Side-chain replacements in a nanobody designed against a YCII-related protein

The target was a YCII-related domain-containing protein from unclassified Austwickia.

Target sequence: MPFYAVQYTYTDDAQALEAGRPAHRDYIRSFVEPGLLRASGPYPGADPDSALLIFKADSEKIVQDIIENDPFTRDHLIARHSIHEWRPLIGVFADELDD

Starting nanobody, numbered sequentially along the chain: DVQLVESGGGLVQAGGSLRVSCAASGRTSDIQAMGWFRQAPGKEREFVAAILPVGDITYYADSVKGRFTISRDSAKNTVYLQMNSLKPEDTAVYYCAAIPKGSGGLLSDPGSYNYWGQGTQVTVSS

Here is the predicted structure of the unmutated complex.
Amino acid sequence: MPFYAVQYTYTDDAQALEAGRPAHRDYIRSFVEPGLLRASGPYPGADPDSALLIFKADSEKIVQDIIENDPFTRDHLIARHSIHEWRPLIGVFADELDD
Amino acid sequence: DVQLVESGGGLVQAGGSLRVSCAASGRTSDIQAMGWFRQAPGKEREFVAAILPVGDITYYADSVKGRFTISRDSAKNTVYLQMNSLKPEDTAVYYCAAIPKGSGGLLSDPGSYNYWGQGTQVTVSS
Repeated sequence: MPFYAVQYTYTDDAQALEAGRPAHRDYIRSFVEPGLLRASGPYPGADPDSALLIFKADSEKIVQDIIENDPFTRDHLIARHSIHEWRPLIGVFADELDD
Repeated sequence: DVQLVESGGGLVQAGGSLRVSCAASGRTSDIQAMGWFRQAPGKEREFVAAILPVGDITYYADSVKGRFTISRDSAKNTVYLQMNSLKPEDTAVYYCAAIPKGSGGLLSDPGSYNYWGQGTQVTVSS
């Protein structure tokens, strides 16, 4: 099961982002117990405002579907995103790689 | 605006199998996750299993892993719980529950779920 690094770059609508953040956090939290969301958090001080999400999922399509259903995406608060397959060869996730 | 109806409960001997079903109706496009909980007499509701339509992702309580399987038929808006190798401690009322889009939280937390069925009794005799 591969890992995926996702970056969100947010729009500049700080008020809408703040209003929508609880729903976004609750949505993302629902993937924690199944083991799909490994980590999520903002880049402190980044301009533009942005975040990293680390997923472990069977395919990139699953990750794409998760992003498309994010309340932030549906509210047009994500200016752009990227998805890259990521191999944590060194670190605490290294033992979870299927080599 | 979402109604959940469970069916398929009954009496079964230990070691046996049952499949319970949960049919969803109403605004089913608003469902982000569906789960099964159970409540034995004198106990709190406990998490059993959940399924997210995104990727058909499943999650199980440790007590049922390897014995129970949750699945979904999207054409019928129905979620199933196949219960194998049943034990007397599996005796409970089984409730279907759903998390609407725009909500969320931990799948194992009944507080994450806004919609609940009426329950179906499963009784496992020794």

Binding was never measured, and every structure and outcome described here is a computational prediction.

1. S108N was predicted to impair binding severely. In CDR3, Ser108 had hydrogen-bonded to Glu33 of a target loop through both backbone and side chain, whereas the variant could not be placed reliably on the target. Asparagine is also polar, but its longer amide may not have suited that close pairing.

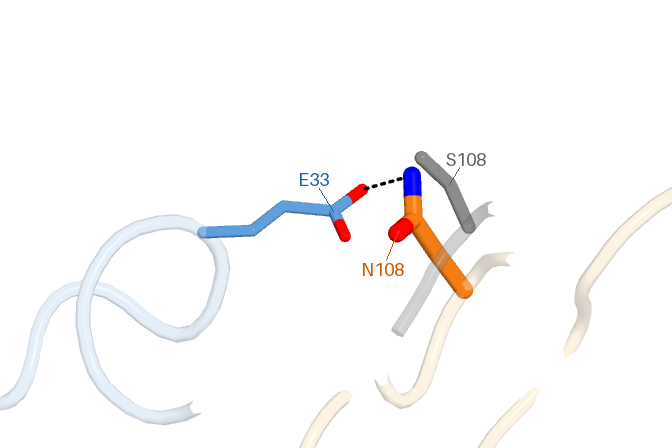
S108N near target Glu33, with the old side chain gray, the new one orange and target residues blue. Here and below, any dashes link polar atoms that lie close in one sampled model; some don't hold up in repeat predictions, and the text doesn't count them.

2. With G104Y and L106A in CDR3, predicted affinity decreased sharply. Gly104 had grazed the target's Asp26, and Leu106 had rested against its Arg29 and Glu33. No dependable complex emerged. Crowding by tyrosine and lost contact area with alanine were both plausible causes.

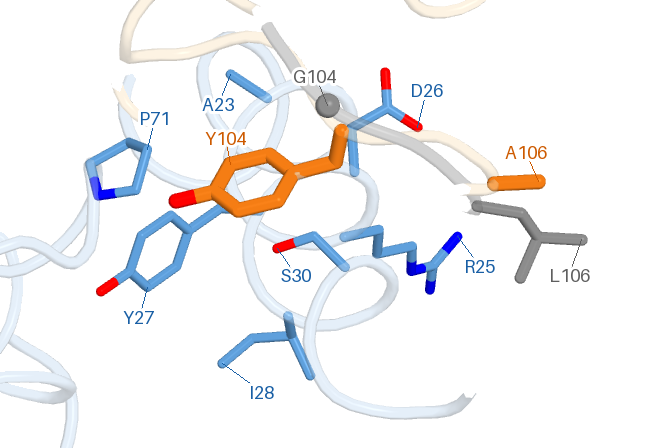
G104Y and L106A, overlaid on the parent pose, near target Asp26, Tyr27 and Ser30.

3. Combining L52F in CDR2 with L107M in CDR3 caused a large decrease in predicted affinity. Leu52 had lain against target Phe31, while Leu107 had covered target Pro34 and made a backbone hydrogen bond to Glu33. Both replacements were hydrophobic, yet the binding mode became uncertain, suggesting that shape mattered at one or both sites.

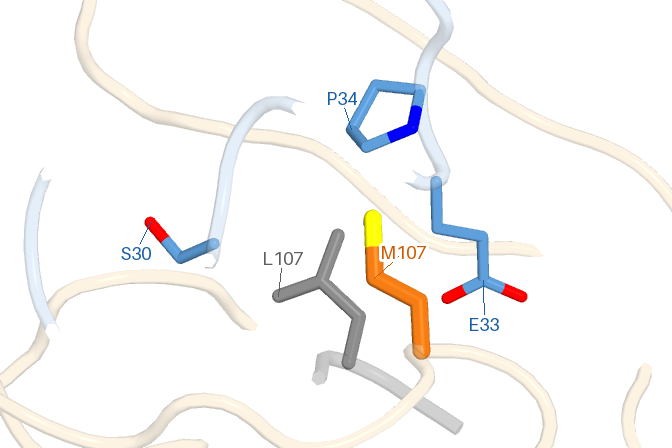
L107M beside target Ser30, Glu33 and Pro34.

4. K101D, in CDR3, was predicted to improve binding. Lys101 had held a positive charge close to the target's Arg74, and aspartate turned this likely repulsion into a salt bridge. The backbone of binder Gly105 also gained a hydrogen bond to target Ser30. This variant became the parent sequence.

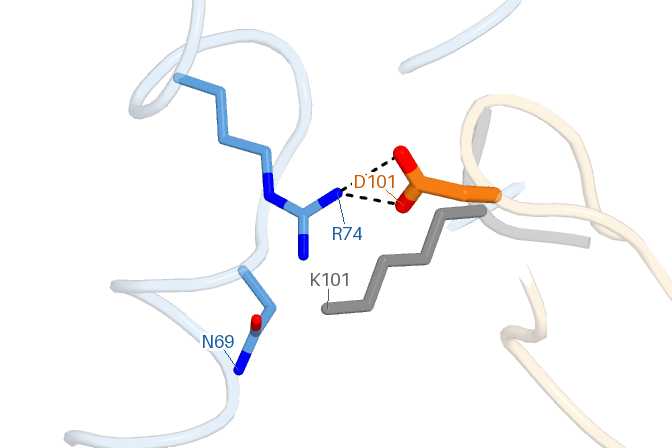
K101D with target Asn69 and Arg74.

5. L52M left predicted affinity essentially unchanged. Methionine kept the contact with target Phe31 and also reached Ser30, but the hydrogen bond from binder Gly105 to Ser30 disappeared. Gain and loss may have cancelled, and the parent sequence kept Leu52.

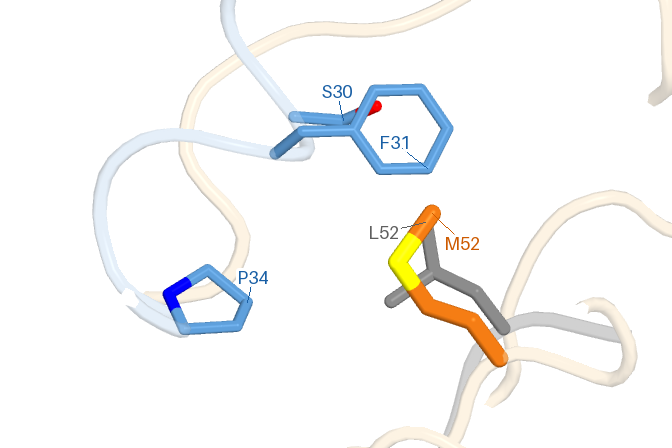
L52M near target Ser30, Phe31 and Pro34.

6. Predicted affinity decreased steeply with V54N, T58W and G104F. In CDR2, Val54 had sat against Asp65, Ile66 and Asn69 of a target helix, and Thr58 had only brushed target Pro34. Gly104 had skimmed the target's Asp26, Tyr27 and Ser30. The variant had no reliable placement, perhaps because it lost a nonpolar contact or could not accommodate two new aromatic side chains.

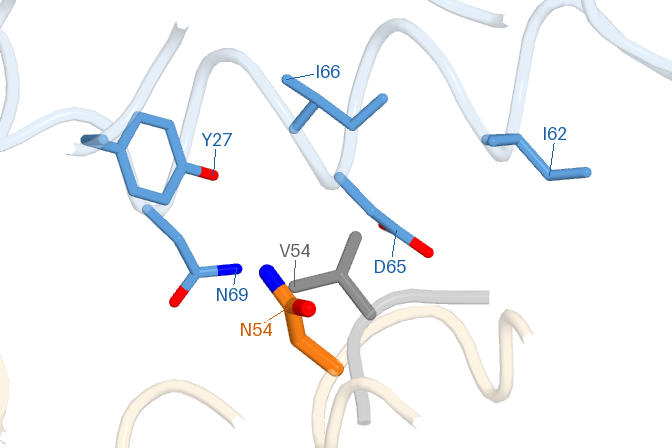
V54N, overlaid on the parent pose, among target Asp65, Ile66 and Asn69.

7. T58S, L106F and L107V together were predicted to impair binding greatly. Thr58 had been peripheral, but the two leucines had covered the target's Arg29, Glu33 and Pro34. Exchanging them for a rigid ring and a shorter, branched side chain may have spoiled that fit, although the complex was too uncertain to show this.

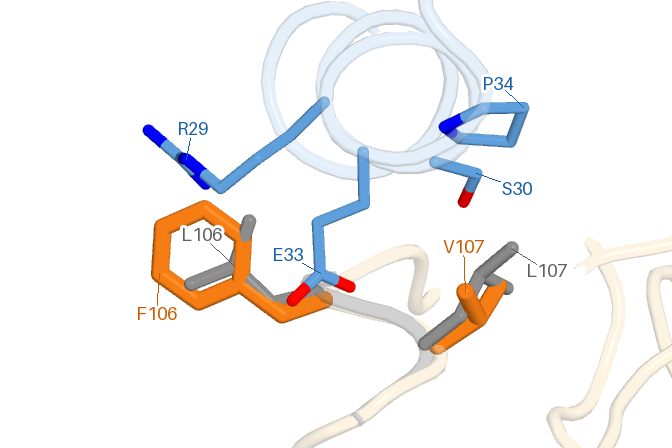
L106F and L107V, overlaid on the parent pose, near target Arg29, Glu33 and Pro34.

8. L107Y decreased predicted affinity. Tyrosine preserved leucine's interactions with target Glu33 and Pro34 and added contact with Ser30, including a hydrogen bond to its backbone. Elsewhere, binder Val54 and Ile57 found new contacts, but Asp101 lost its salt bridge, Gln32 left target Tyr27 and Ile57 left Pro34. The larger ring apparently shifted the nanobody at a cost exceeding the local gain, and Leu107 stayed.

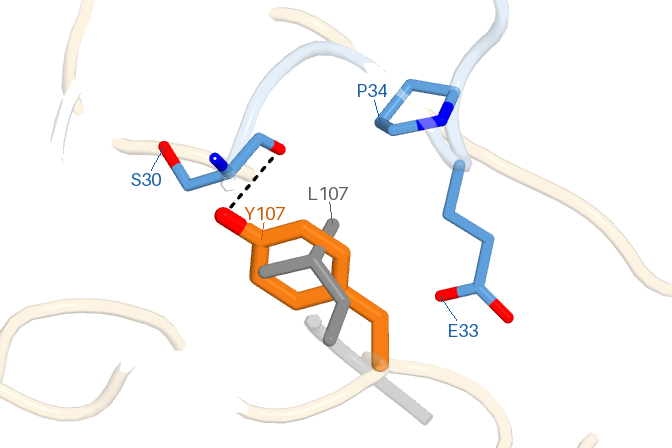
L107Y with target Ser30, Glu33 and Pro34.

9. Y59F, in CDR2, was predicted to impair binding markedly. Tyr59 had leaned on the target's Glu33 and Pro34, and removing only its hydroxyl left the docking unresolved. That group had made no evident hydrogen bond to the target, so the contacts did not explain the size of the effect.

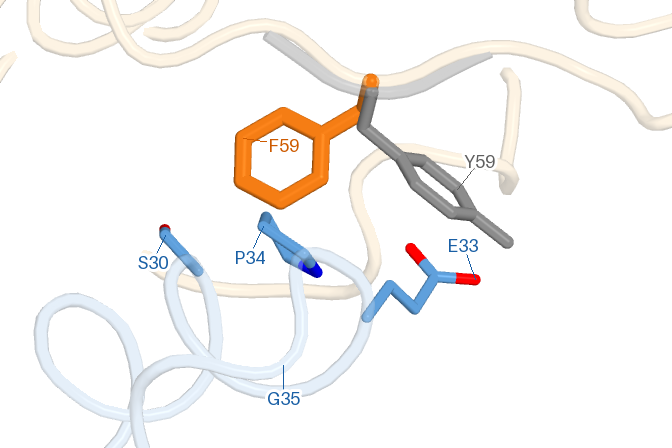
Y59F, overlaid on the parent pose, near target Glu33 and Pro34.

10. A large decrease in predicted affinity accompanied Y59S, G102I and L107Y. Serine removed the ring beside target Glu33 and Pro34, while isoleucine added bulk where Gly102 of CDR3 had just reached target Ala23. No trustworthy complex was obtained. L107Y had been unfavorable alone, but the share of each replacement here was unknown.

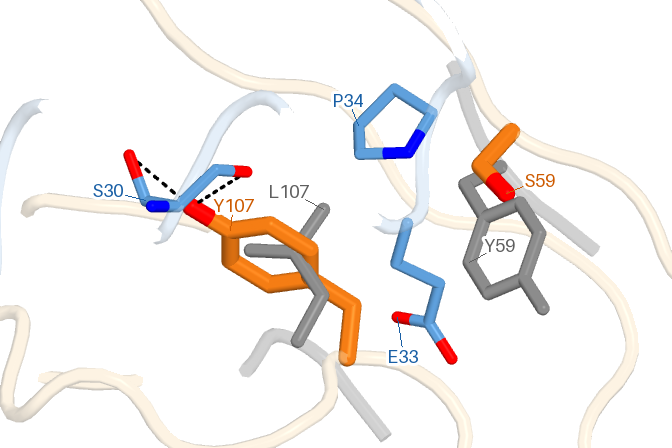
L107Y and Y59S near target Ser30, Glu33 and Pro34.

11. The variant carrying I57M, G104D and G105E was predicted to impair binding severely. Ile57 of CDR2 had occupied a hydrophobic patch formed by target Phe31, Pro34 and Leu36, and the Gly105 backbone had hydrogen-bonded to target Asp26 and Ser30. The variant found no convincing position. Two new carboxylates near Asp26 may have been repelled, though the other changes in shape could also have contributed.

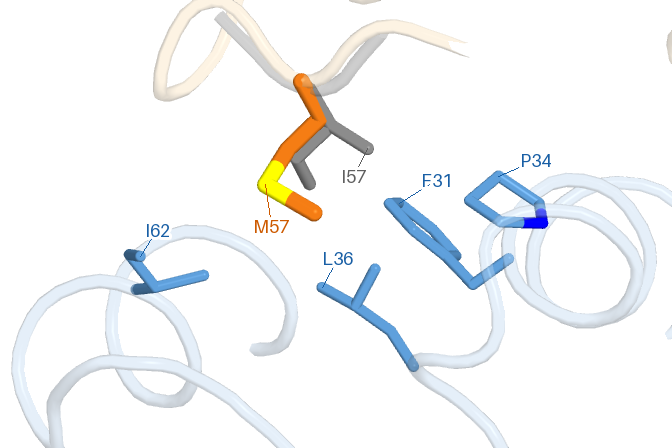
I57M, overlaid on the parent pose, beside target Phe31, Pro34 and Leu36.

12. With G105I and L107F, predicted affinity decreased substantially. Ile105 touched target Arg29 and Ser30 but lacked both of glycine's backbone hydrogen bonds. Phe107 kept leucine's contacts and added target Ser30. As with L107Y, the Asp101 salt bridge and the contacts of binder Gln32 with Tyr27 and Ile57 with Pro34 were lost, again suggesting that added bulk displaced the nanobody.

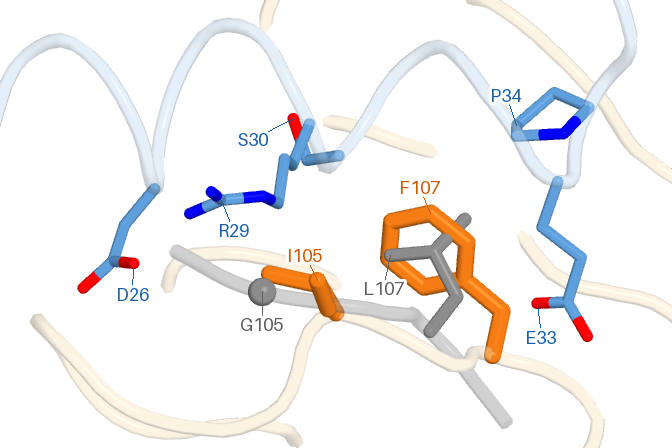
G105I and L107F near target Asp26, Arg29, Ser30, Glu33 and Pro34.

13. G102Y and L106K together had no clear effect on predicted affinity. Where glycine had offered little, Tyr102 lay against the target's Pro71, Arg74 and Asp75 and hydrogen-bonded to Asp75. Lys106 retained target Glu33 but gave up Arg29. Binder Leu107 gained contact with target Ser30, while Gly105 lost its hydrogen bond there. These changes may have balanced, and the parent sequence was retained.

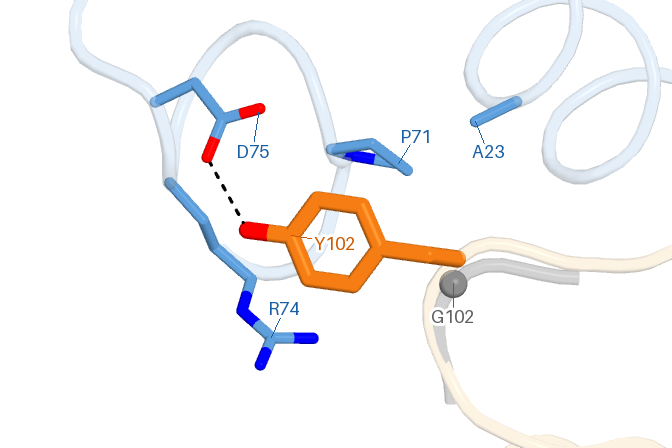
G102Y with target Ala23, Pro71, Arg74 and Asp75.

14. Y59N, G105N and L106K were jointly predicted to impair binding greatly. Asn59 still touched target Glu33 and Pro34, whereas Lys106 kept only a glancing contact with Glu33. Asn105 hydrogen-bonded to target Asp26 and Ser30 and touched Arg29, but glycine's backbone-to-backbone bond with Asp26 was gone. With so much contact preserved, the large decrease had no obvious explanation.

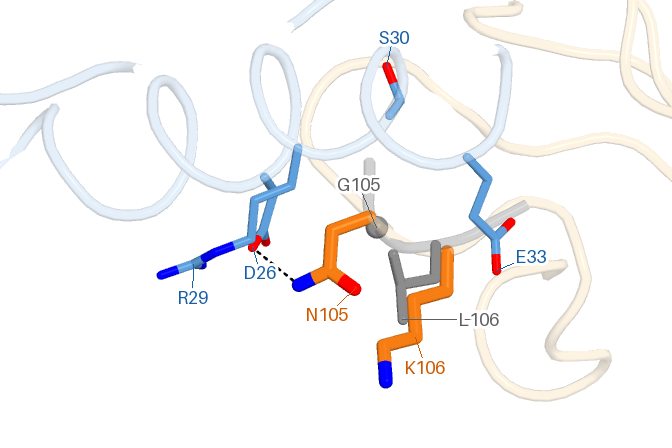
G105N and L106K near target Asp26, Arg29, Ser30 and Glu33.

15. Predicted affinity decreased sharply with D101N, G104A and S108T. Asparagine removed the charge that had paired with target Arg74. The other replacements each added a methyl group, one beside the target helix bearing Asp26 and one at the hydrogen bonds to Glu33. The complex could not be modelled with confidence, and any of these small changes might have been responsible.

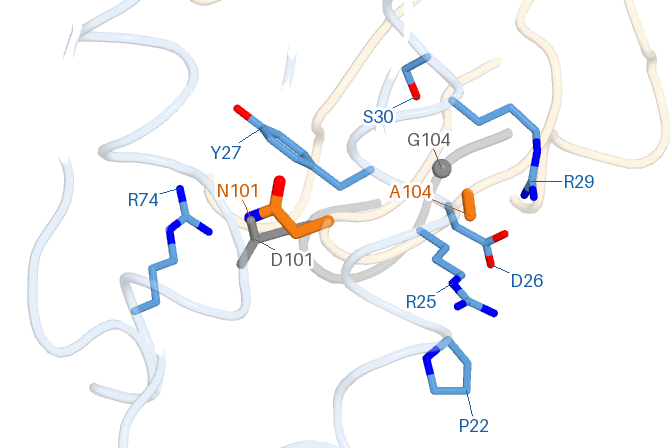
G104A and D101N, overlaid on the parent pose, near target Asp26, Tyr27, Ser30 and Arg74.

16. Q32L, in CDR1, was predicted to leave binding about the same. Leucine rested against target Tyr27 just as glutamine had, so greater hydrophobicity alone seemed to offer nothing here. It was not carried forward.

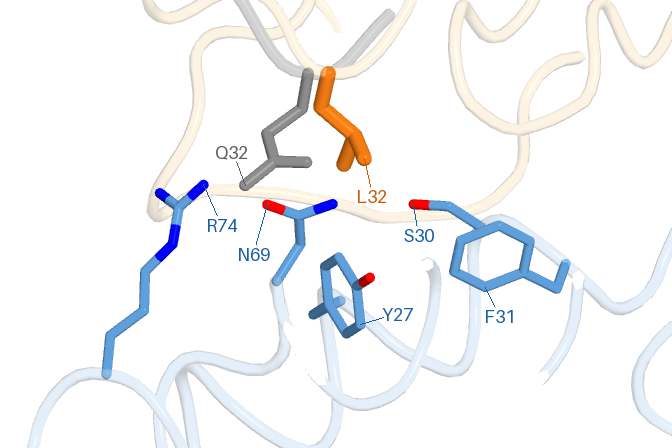
Q32L near target Tyr27, Ser30 and Phe31.

17. With Q32H and L106T, predicted affinity increased. His32 kept the contact with target Tyr27, extended to Ser30 and Phe31, and hydrogen-bonded to Ser30. Thr106 touched target Glu33 but no longer Arg29, and binder Leu107 gained contact with Ser30. A polar ring plausibly suited this mixture of aromatic and hydroxyl groups, although neither replacement was tested alone. Both entered the parent sequence.

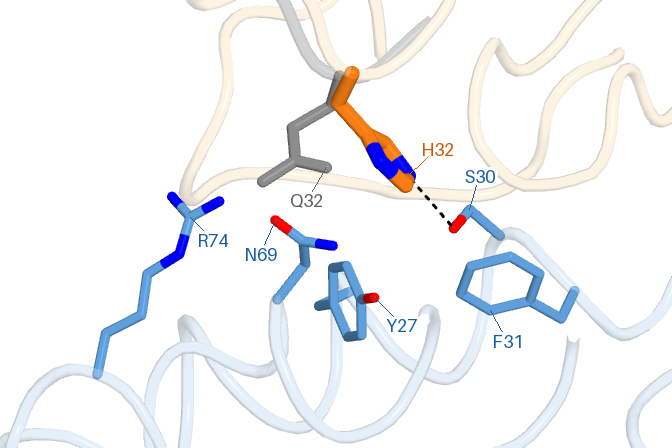
Q32H near target Tyr27, Ser30 and Phe31.

18. L52M, G102Y and T106K were together predicted to improve binding. Met52 added target Ser30 to leucine's contact with Phe31, and Lys106, like threonine, lay against target Glu33. Tyr102 replaced faint contacts with firmer ones to target Pro71, Arg74 and Asp75, including a hydrogen bond to Asp75. These residues had made little difference in variants 5 and 13, but this time Gly105 kept its bond to Ser30, which may have let the gains count. All three joined the parent sequence.

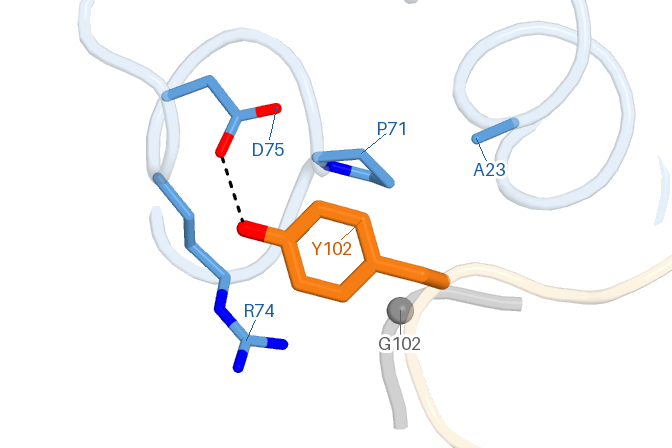
G102Y beside target Ala23, Pro71, Arg74 and Asp75.

19. G105K brought a large decrease in predicted affinity. Lysine made no stable contact with the target, forfeiting glycine's backbone hydrogen bonds to Asp26 and Ser30. Binder Val54 and Ile57 picked up other contacts, but the Asp101 salt bridge broke, His32 left target Phe31 and Ile57 left Pro34. A side chain here probably kept CDR3 from lying close to the helix.

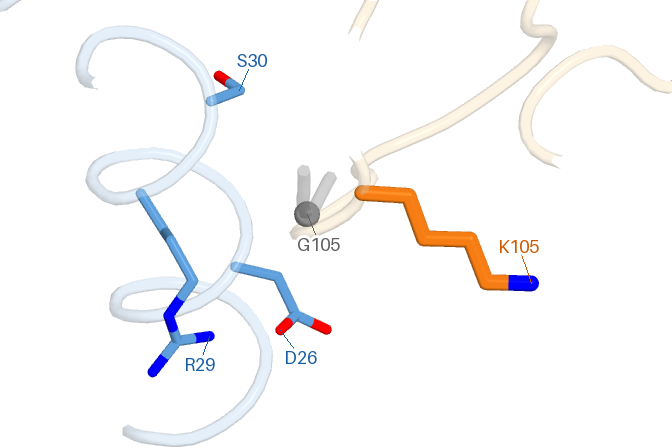
G105K near target Asp26, Arg29 and Ser30.

Variant 18 was the best design overall. It differed from the starting nanobody by Q32H, L52M, K101D, G102Y and L106K, had a confidently modelled interface, and was predicted to bind far better.

Final sequence: DVQLVESGGGLVQAGGSLRVSCAASGRTSDIHAMGWFRQAPGKEREFVAAIMPVGDITYYADSVKGRFTISRDSAKNTVYLQMNSLKPEDTAVYYCAAIPDYSGGKLSDPGSYNYWGQGTQVTVSS

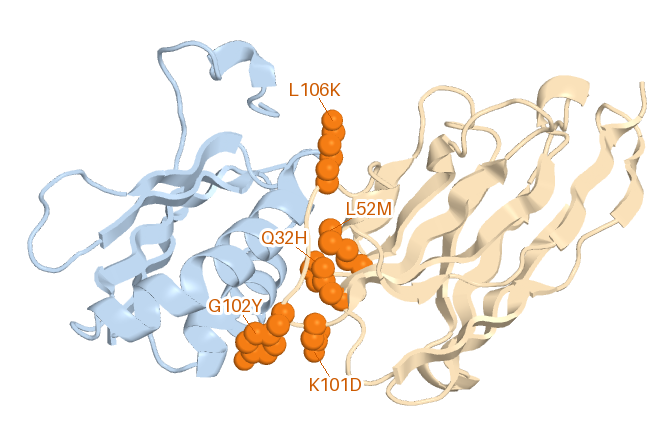
The final complex, with the target pale blue, the nanobody pale orange and side chains that differ from the start shown as orange spheres.

The predictions favored a binder that held the target's Glu33–Pro34 loop with Tyr59, Leu107 and Ser108, and approached the helix at Asp26 and Ser30 through the backbone of Gly105. Single replacements at each of these four binder positions were unfavorable, even conservative ones at 59 and 108. Every variant that altered Gly104 also fared poorly, though always with other changes present. Nonpolar side chains at binder positions 52, 54 and 57 covered target Phe31, Ile66 and Leu36, while position 106 accepted leucine, threonine or lysine beside Glu33.

The clearest preference was for a negative charge at binder position 101, opposite target Arg74. In combination with other replacements, the predictions also favored polar rings that could both pack and hydrogen-bond: His32 at target Tyr27, Ser30 and Phe31, and Tyr102 at target Pro71, Arg74 and Asp75. They disfavored a positive charge facing Arg74, side chains at position 105, and aromatic bulk at 107, where new local contacts came at the expense of established ones.